Side-chain changes in a minibinder against a bacterial winged helix-turn-helix regulator

A cysteine sits in a helix near the N-terminus of the target, a bacterial winged helix-turn-helix transcriptional regulator. Together with its neighbours and the leucines of a C-terminal helix, it forms a hydrophobic site edged with charged residues. An 82-residue minibinder lays its first two helices across this site. The structures and binding effects described here all come from model predictions, so experiments could tell a different story.

Target sequence: MTDVVSGACRALAHPVRRALLRSMSAGECDVGHLCTGAALDQPTVSKHLAALRRAGLVQVRVDGPRRCYSLAHPETLRPLLALLEELANRDDAAER

Starting binder: SDEIKREFREVLKELFDIMKAAADEDEEEEDEEDDDTEEMLEKIVMALIKFANYYQAFKEGRIGEEALREVIEMIREFLREL

A model of the two together, with the target as the first chain:
């Protein structure tokens, strides 16, 4: 719980990392799905995921050859991520 | 209800913008990320988590508009003390 606070600020300031976290808000995602959704290559997404894991924001589950990522503290992070997305989109009236 | 949501988001956006400015890793000339800066960033994240939980409770009907106004004042006081 406390580790979420220590690492979260820098990750939450980063728009790509916020977008990855939002993708995981609905549930567990594998790396391939995250790459497609973010329109980024796998090395780039993997670097962001490693940073999010170090910050304590995501956890990984190994399923054979697949790595599946999910929010480490979904009950805490999901409301925060939704609120931050509203704040980021406030100046863009077209997005709801 | 829509007015208070807008007011809440406005005060919280100020806090979020401060967090983004302080956490901007692209500005190495702002290498003021010593112990005091890191402590401030941690306080901001803890506050954002708390305020987001109150906002979620409001959206779910667990707290009313009067309670959310008190939260807005807590955010304003927090901003004043930064």

Each mutant is made from the baseline, meaning the best design so far, and is compared with it. The starting binder is the first baseline.

The first mutant changes Glu42 to Ala in helix 2, where the glutamate only grazes target Val5 and Ser6. Predicted affinity holds steady, and the change is not kept. Ala42 rests against target Val5 while nearby contacts shift, which suggests that the glutamate contributes little here.

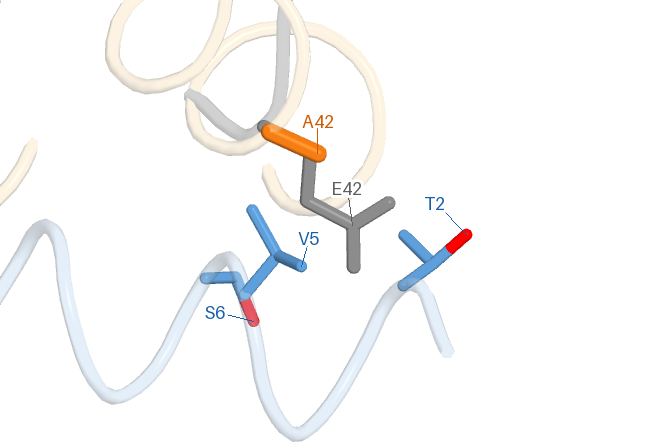
Glu42 to Ala, with the old side chain in gray, the new one in orange, and target Thr2, Val5 and Ser6 in blue. Throughout, dashed lines are the polar contacts of just the one model drawn; the discussion ignores those that don't recur across predictions.

Val45 to Phe and Ala52 to Ile come together in helix 2. The valine lies against target Ala8 and Cys9, the alanine against target Leu80 and Leu83. Predicted affinity falls, and the binder can no longer be placed reliably on the target. Both changes add bulk at the interface, so crowding is plausible, but this mutant cannot separate their effects.

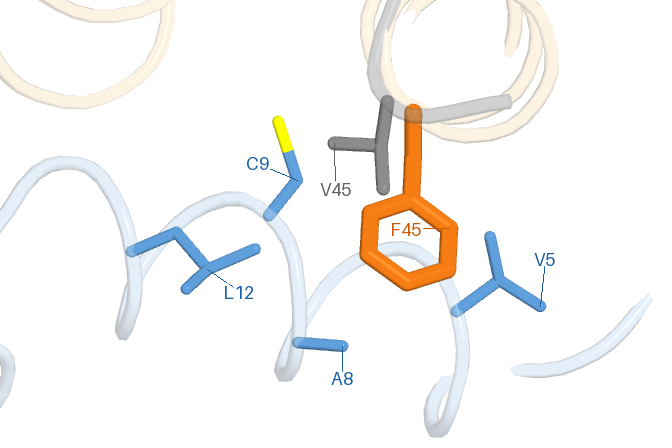
Val45 to Phe beside target Val5, Ala8, Cys9 and Leu12.

The next mutant pairs Ala23 to Pro in helix 1 with Glu33 to Gln in the loop. Ala23 touches target Ala13, while Glu33 has no stable partner. The result is a fall in predicted affinity. Pro23 makes a backbone hydrogen bond to target Arg10, which Gln33 just reaches, and binder Val45 loses target Ala8. Proline may distort the helix, although the lost negative charge could also matter.

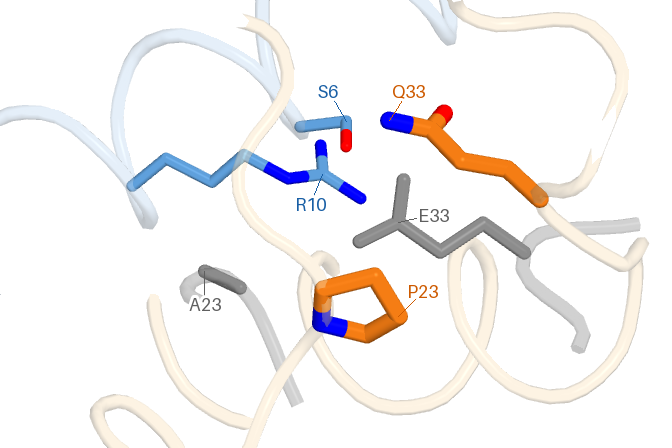
Ala23 to Pro and Glu33 to Gln near target Ser6 and Arg10, with the old binder laid onto the new pose.

Arg9 to Met alters a helix 1 residue that leans on target Glu86 and Leu87. Predicted affinity rises sharply, and this mutant becomes the baseline. Met9 keeps those partners and adds target Leu83 and Arg90. Binder Lys13, Phe16 and Ala52 also gain contact with target Leu87, Leu12 and Pro79, respectively. A flexible, nonpolar side chain probably suits the leucines better, and it avoids placing a positive charge near target Arg90.

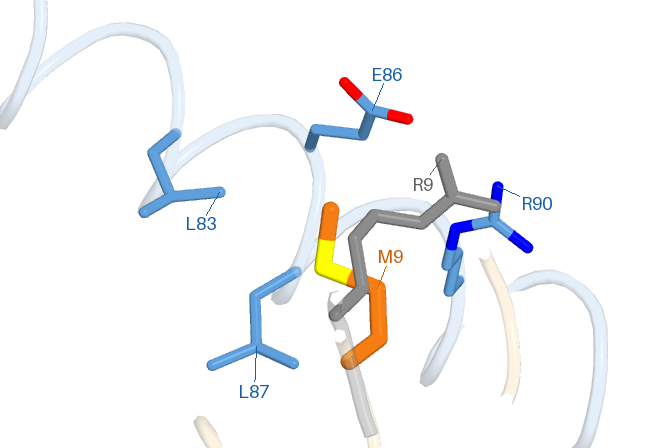
Arg9 to Met among target Leu83, Glu86, Leu87 and Arg90.

Met9 to Phe is combined with Tyr55 to Leu. Met9 has the contacts just described, and Tyr55, in helix 2, lies against target Leu83 and Glu86 and hydrogen-bonds to the latter. Predicted affinity falls, so both old residues stay. Phe9 keeps the methionine's partners and binder Lys13 gains a salt bridge to target Asp91, but Leu55 reaches only target Leu83 and some packing elsewhere disappears. The missing hydrogen bond is one possible cause, though either change could be responsible.

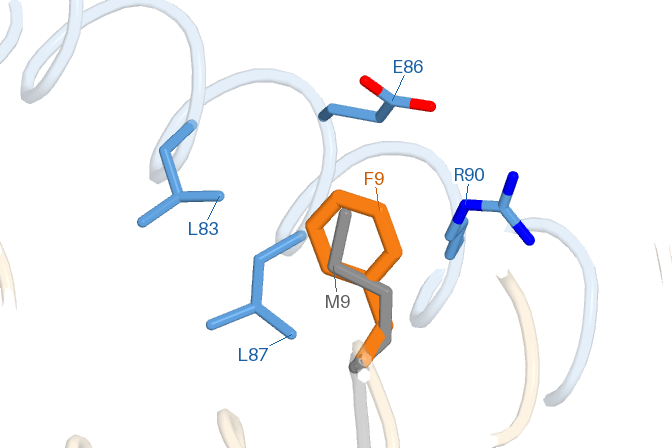
Met9 to Phe among target Leu83, Glu86, Leu87 and Arg90.

Lys5 to Glu reverses a charge early in helix 1, where the lysine brushes target Arg90. Predicted affinity is about the same, and the baseline stands. Glu5 also just skims that arginine, apparently too loosely to profit from the opposite charge. Binder Lys59 loses its salt bridge to target Glu86 at no evident net cost.

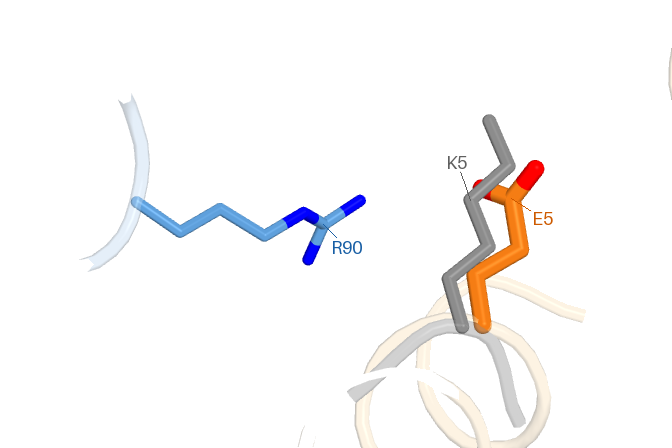
Lys5 to Glu near target Arg90.

Further along helix 1, Met19 to Phe replaces a side chain that covers target Cys9, Leu12 and Ala13. Predicted affinity rises, and Phe19 joins Met9 in the baseline. The ring meets the same target residues, while binder Glu42 gains target Cys9 and binder Phe16 loses target Leu12. The likely advantage is one of fit, with a broad, rigid ring covering this nonpolar patch better than a flexible chain.

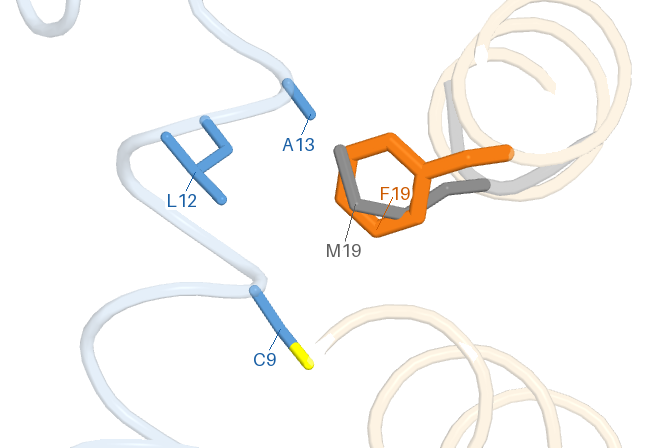
Met19 to Phe against target Cys9, Leu12 and Ala13.

Glu27 to Asp shortens a helix 1 residue that has no lasting contact with the target. Predicted affinity stays level, and Glu27 is retained. The aspartate keeps the charge and likewise finds no partner.

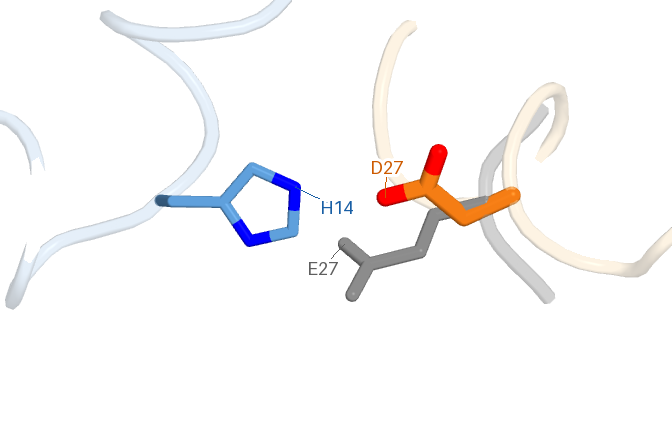
Glu27 to Asp, shown with target His14.

Arg6 to Gln and Phe16 to Leu both lie in helix 1. Arg6 only grazes target Arg90, whereas Phe16 sits against target Arg18, Leu84 and Leu87. Predicted affinity falls steeply. Gln6 keeps the same glancing contact, but Leu16 reaches only target Leu84. Loss of the ring that spans both target helices is the likelier cause, although neither change is tested alone.

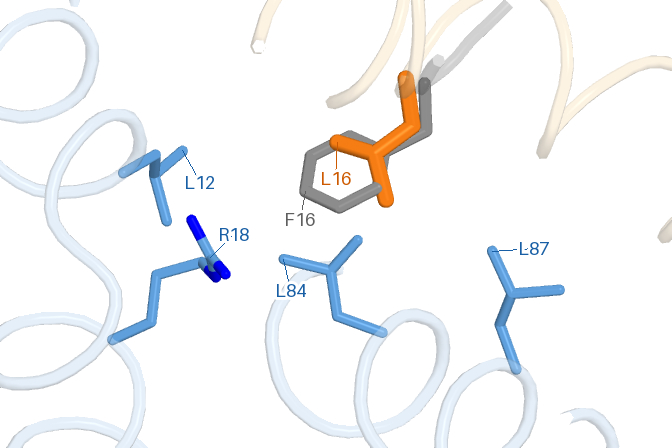
Phe16 to Leu among target Leu12, Arg18, Leu84 and Leu87.

Lys13 to Leu in helix 1 is paired with Glu42 to Lys in helix 2. Lys13 lies along target Leu87 and Asp91, and Glu42 now touches target Val5 and Cys9 and hydrogen-bonds to target Ser6. For this pair, predicted affinity falls. Lys42 preserves the glutamate's contacts, but Leu13 only skims its partners. A salt bridge forms between binder Asp34 and target Arg10, while that between binder Lys59 and target Glu86 is lost. The looser contact at position 13 may contribute.

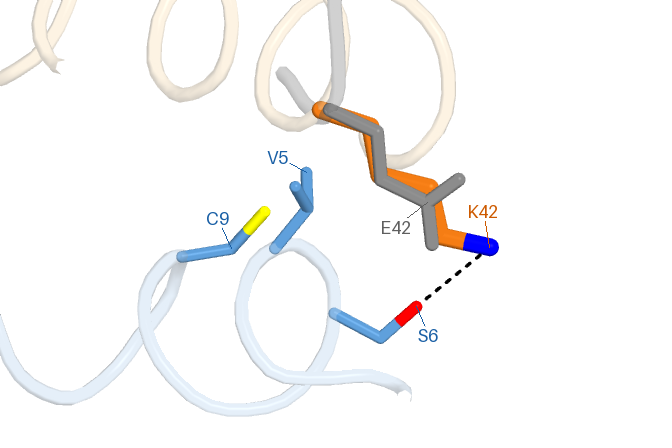
Glu42 to Lys beside target Val5, Ser6 and Cys9.

Tyr55 to Leu is next made alone, removing the ring that meets target Leu83 and the hydroxyl that bonds to target Glu86. Predicted affinity falls. Leu55 hardly reaches either residue, and nearby packing is rearranged, with binder Phe8 losing target Leu83. Tyrosine's reach and hydrogen bond both appear useful, and their loss could account for the earlier result with Phe9.

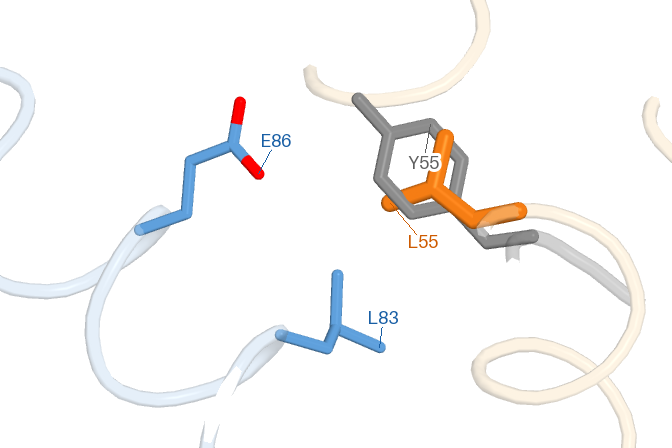
Tyr55 to Leu beside target Leu83 and Glu86.

Glu38 to Gly and Leu48 to Val alter helix 2 residues that lightly touch target Arg10 and Leu80, respectively. A large fall in predicted affinity follows, and no dependable bound structure emerges, so contacts cannot explain it. Glycine and valine both favor helices less than the residues they replace, so the binder's own fold may be weakened.

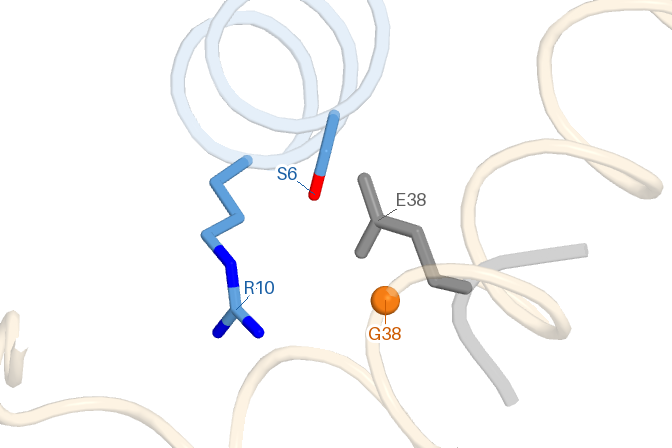
Glu38 to Gly near target Ser6 and Arg10.

Lys13 to Leu, on its own, replaces the lysine lying along target Leu87 and Asp91. Predicted affinity falls here too. Leu13 keeps both partners this time, so lost contact is not a sufficient explanation. More likely, a positive charge suits the neighbourhood of target Asp91 better than a purely nonpolar group does. The earlier paired result therefore need not reflect any harm from Lys42.

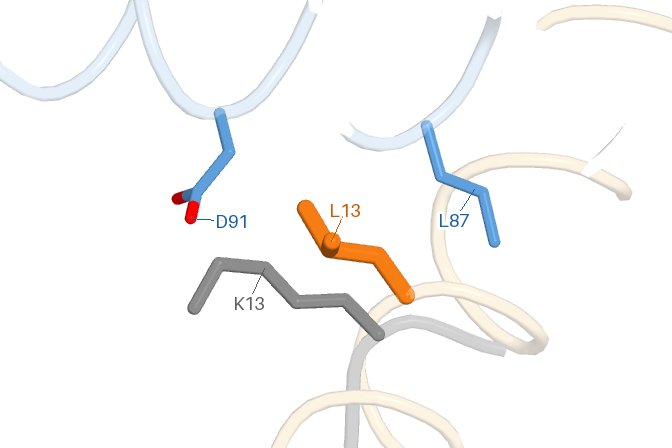
Lys13 to Leu beside target Leu87 and Asp91.

Glu33 to Asp accompanies Glu38 to Val. In the current baseline, loop residue Glu33 forms a salt bridge with target Arg10, which Glu38 only brushes. Predicted affinity hardly moves, and neither change is kept. Asp33 has no stable contact and Val38 just reaches target Cys9. Unless the two changes offset each other, the loop's salt bridge seems to be worth little.

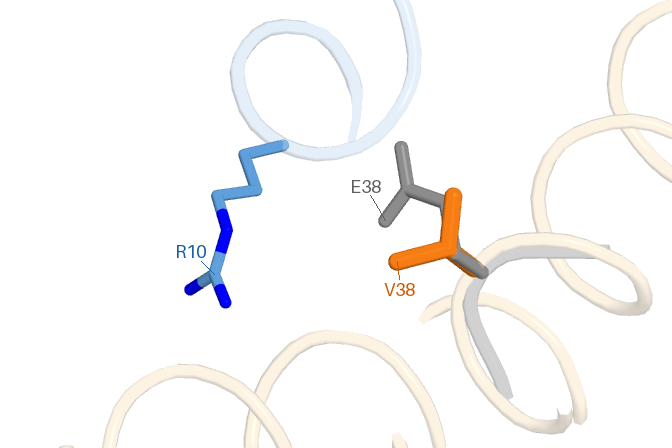
Glu38 to Val near target Arg10.

Glu38 to Lys comes with Val45 to Leu, both in helix 2. Glu38 grazes target Arg10, while Val45 rests on target Val5, Cys9 and Leu12. Predicted affinity rises, and both changes enter the baseline. Lys38 lies against target Thr2 and forms a salt bridge with target Asp3. Leu45 covers target Cys9 and Leu12, and binder Lys20 gains target Ala13. The new charge pair, a fuller fit around the cysteine, or both could explain the gain.

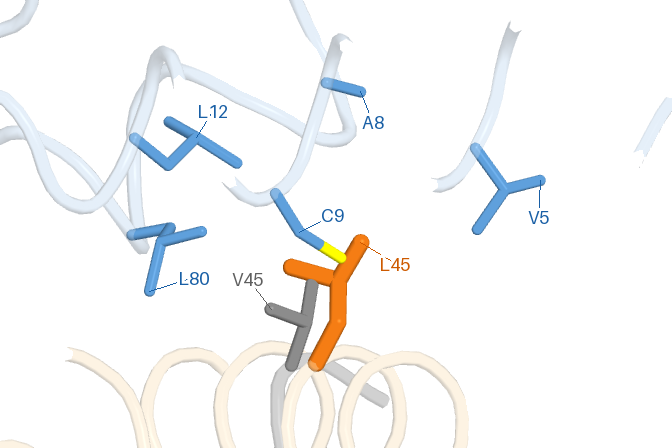
Val45 to Leu among target Val5, Ala8, Cys9, Leu12 and Leu80.

Asp36 to Glu lengthens a residue early in helix 2 that has no regular partner on the target. Predicted affinity is essentially unchanged, so Asp36 stays. Even with its extra reach, the glutamate remains outside the interface.

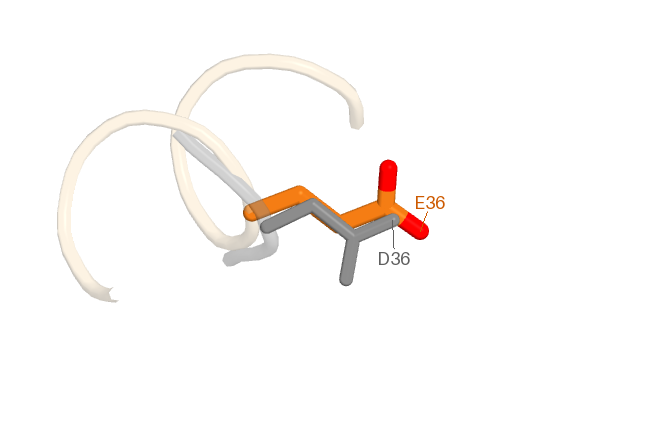
Asp36 to Glu, with no target residue close enough to be drawn.

Ala52 to Ile, now alone, enlarges a helix 2 residue nestled against target Pro79, Leu80 and Leu83. Predicted affinity falls sharply, and the binder's position on the target becomes uncertain. The helices probably approach too closely here to admit a branched side chain. This change could also explain the earlier fall when it came with Phe45, leaving the effect of that phenylalanine unresolved.

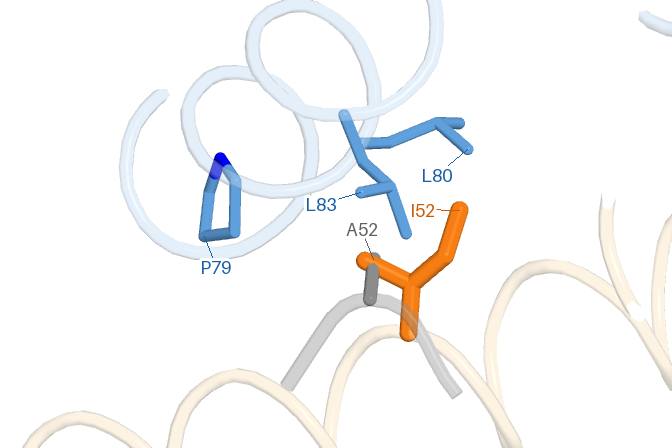
Ala52 to Ile against target Pro79, Leu80 and Leu83.

The best design overall carries Arg9 to Met, Met19 to Phe, Glu38 to Lys and Val45 to Leu. Its predicted affinity is far above that of the starting binder, and its interface is modelled with confidence.

Final binder: SDEIKREFMEVLKELFDIFKAAADEDEEEEDEEDDDTKEMLEKILMALIKFANYYQAFKEGRIGEEALREVIEMIREFLREL

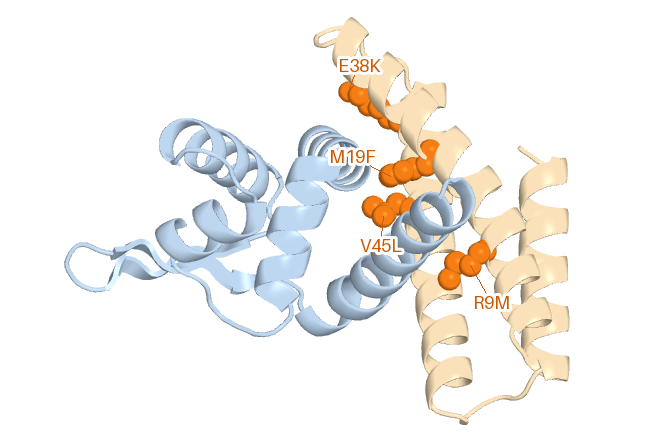
The whole final complex, with the target in pale blue, the binder in pale orange, and side chains that differ from the start as orange spheres.

For this target, the predictions favor a binder that covers both helices of the site with well-fitted nonpolar side chains. Along the target's C-terminal helix, they prefer methionine to arginine at binder position 9, with binder Phe8 and Leu12 also meeting target Leu83 and a small alanine at binder position 52. Around target Cys9 and Leu12, they favor phenylalanine at binder position 19. Binder Phe16 appears to need its ring to span the two helices.

At the edges, the predictions favor polar partners for the target's acidic residues: binder Tyr55 for Glu86 and binder Lys13 for Asp91. Binder Lys38, which pairs with target Asp3, is favored in combination with Leu45, which covers the target cysteine. They argue against isoleucine at binder position 52 and leucine at 13 or 55. Less certainly, because the evidence comes from paired changes, they also discourage shrinking Phe16 or putting proline, glycine or valine at helical positions 23, 38 and 48, respectively. Swapping one acidic residue for another outside the interface makes little predicted difference.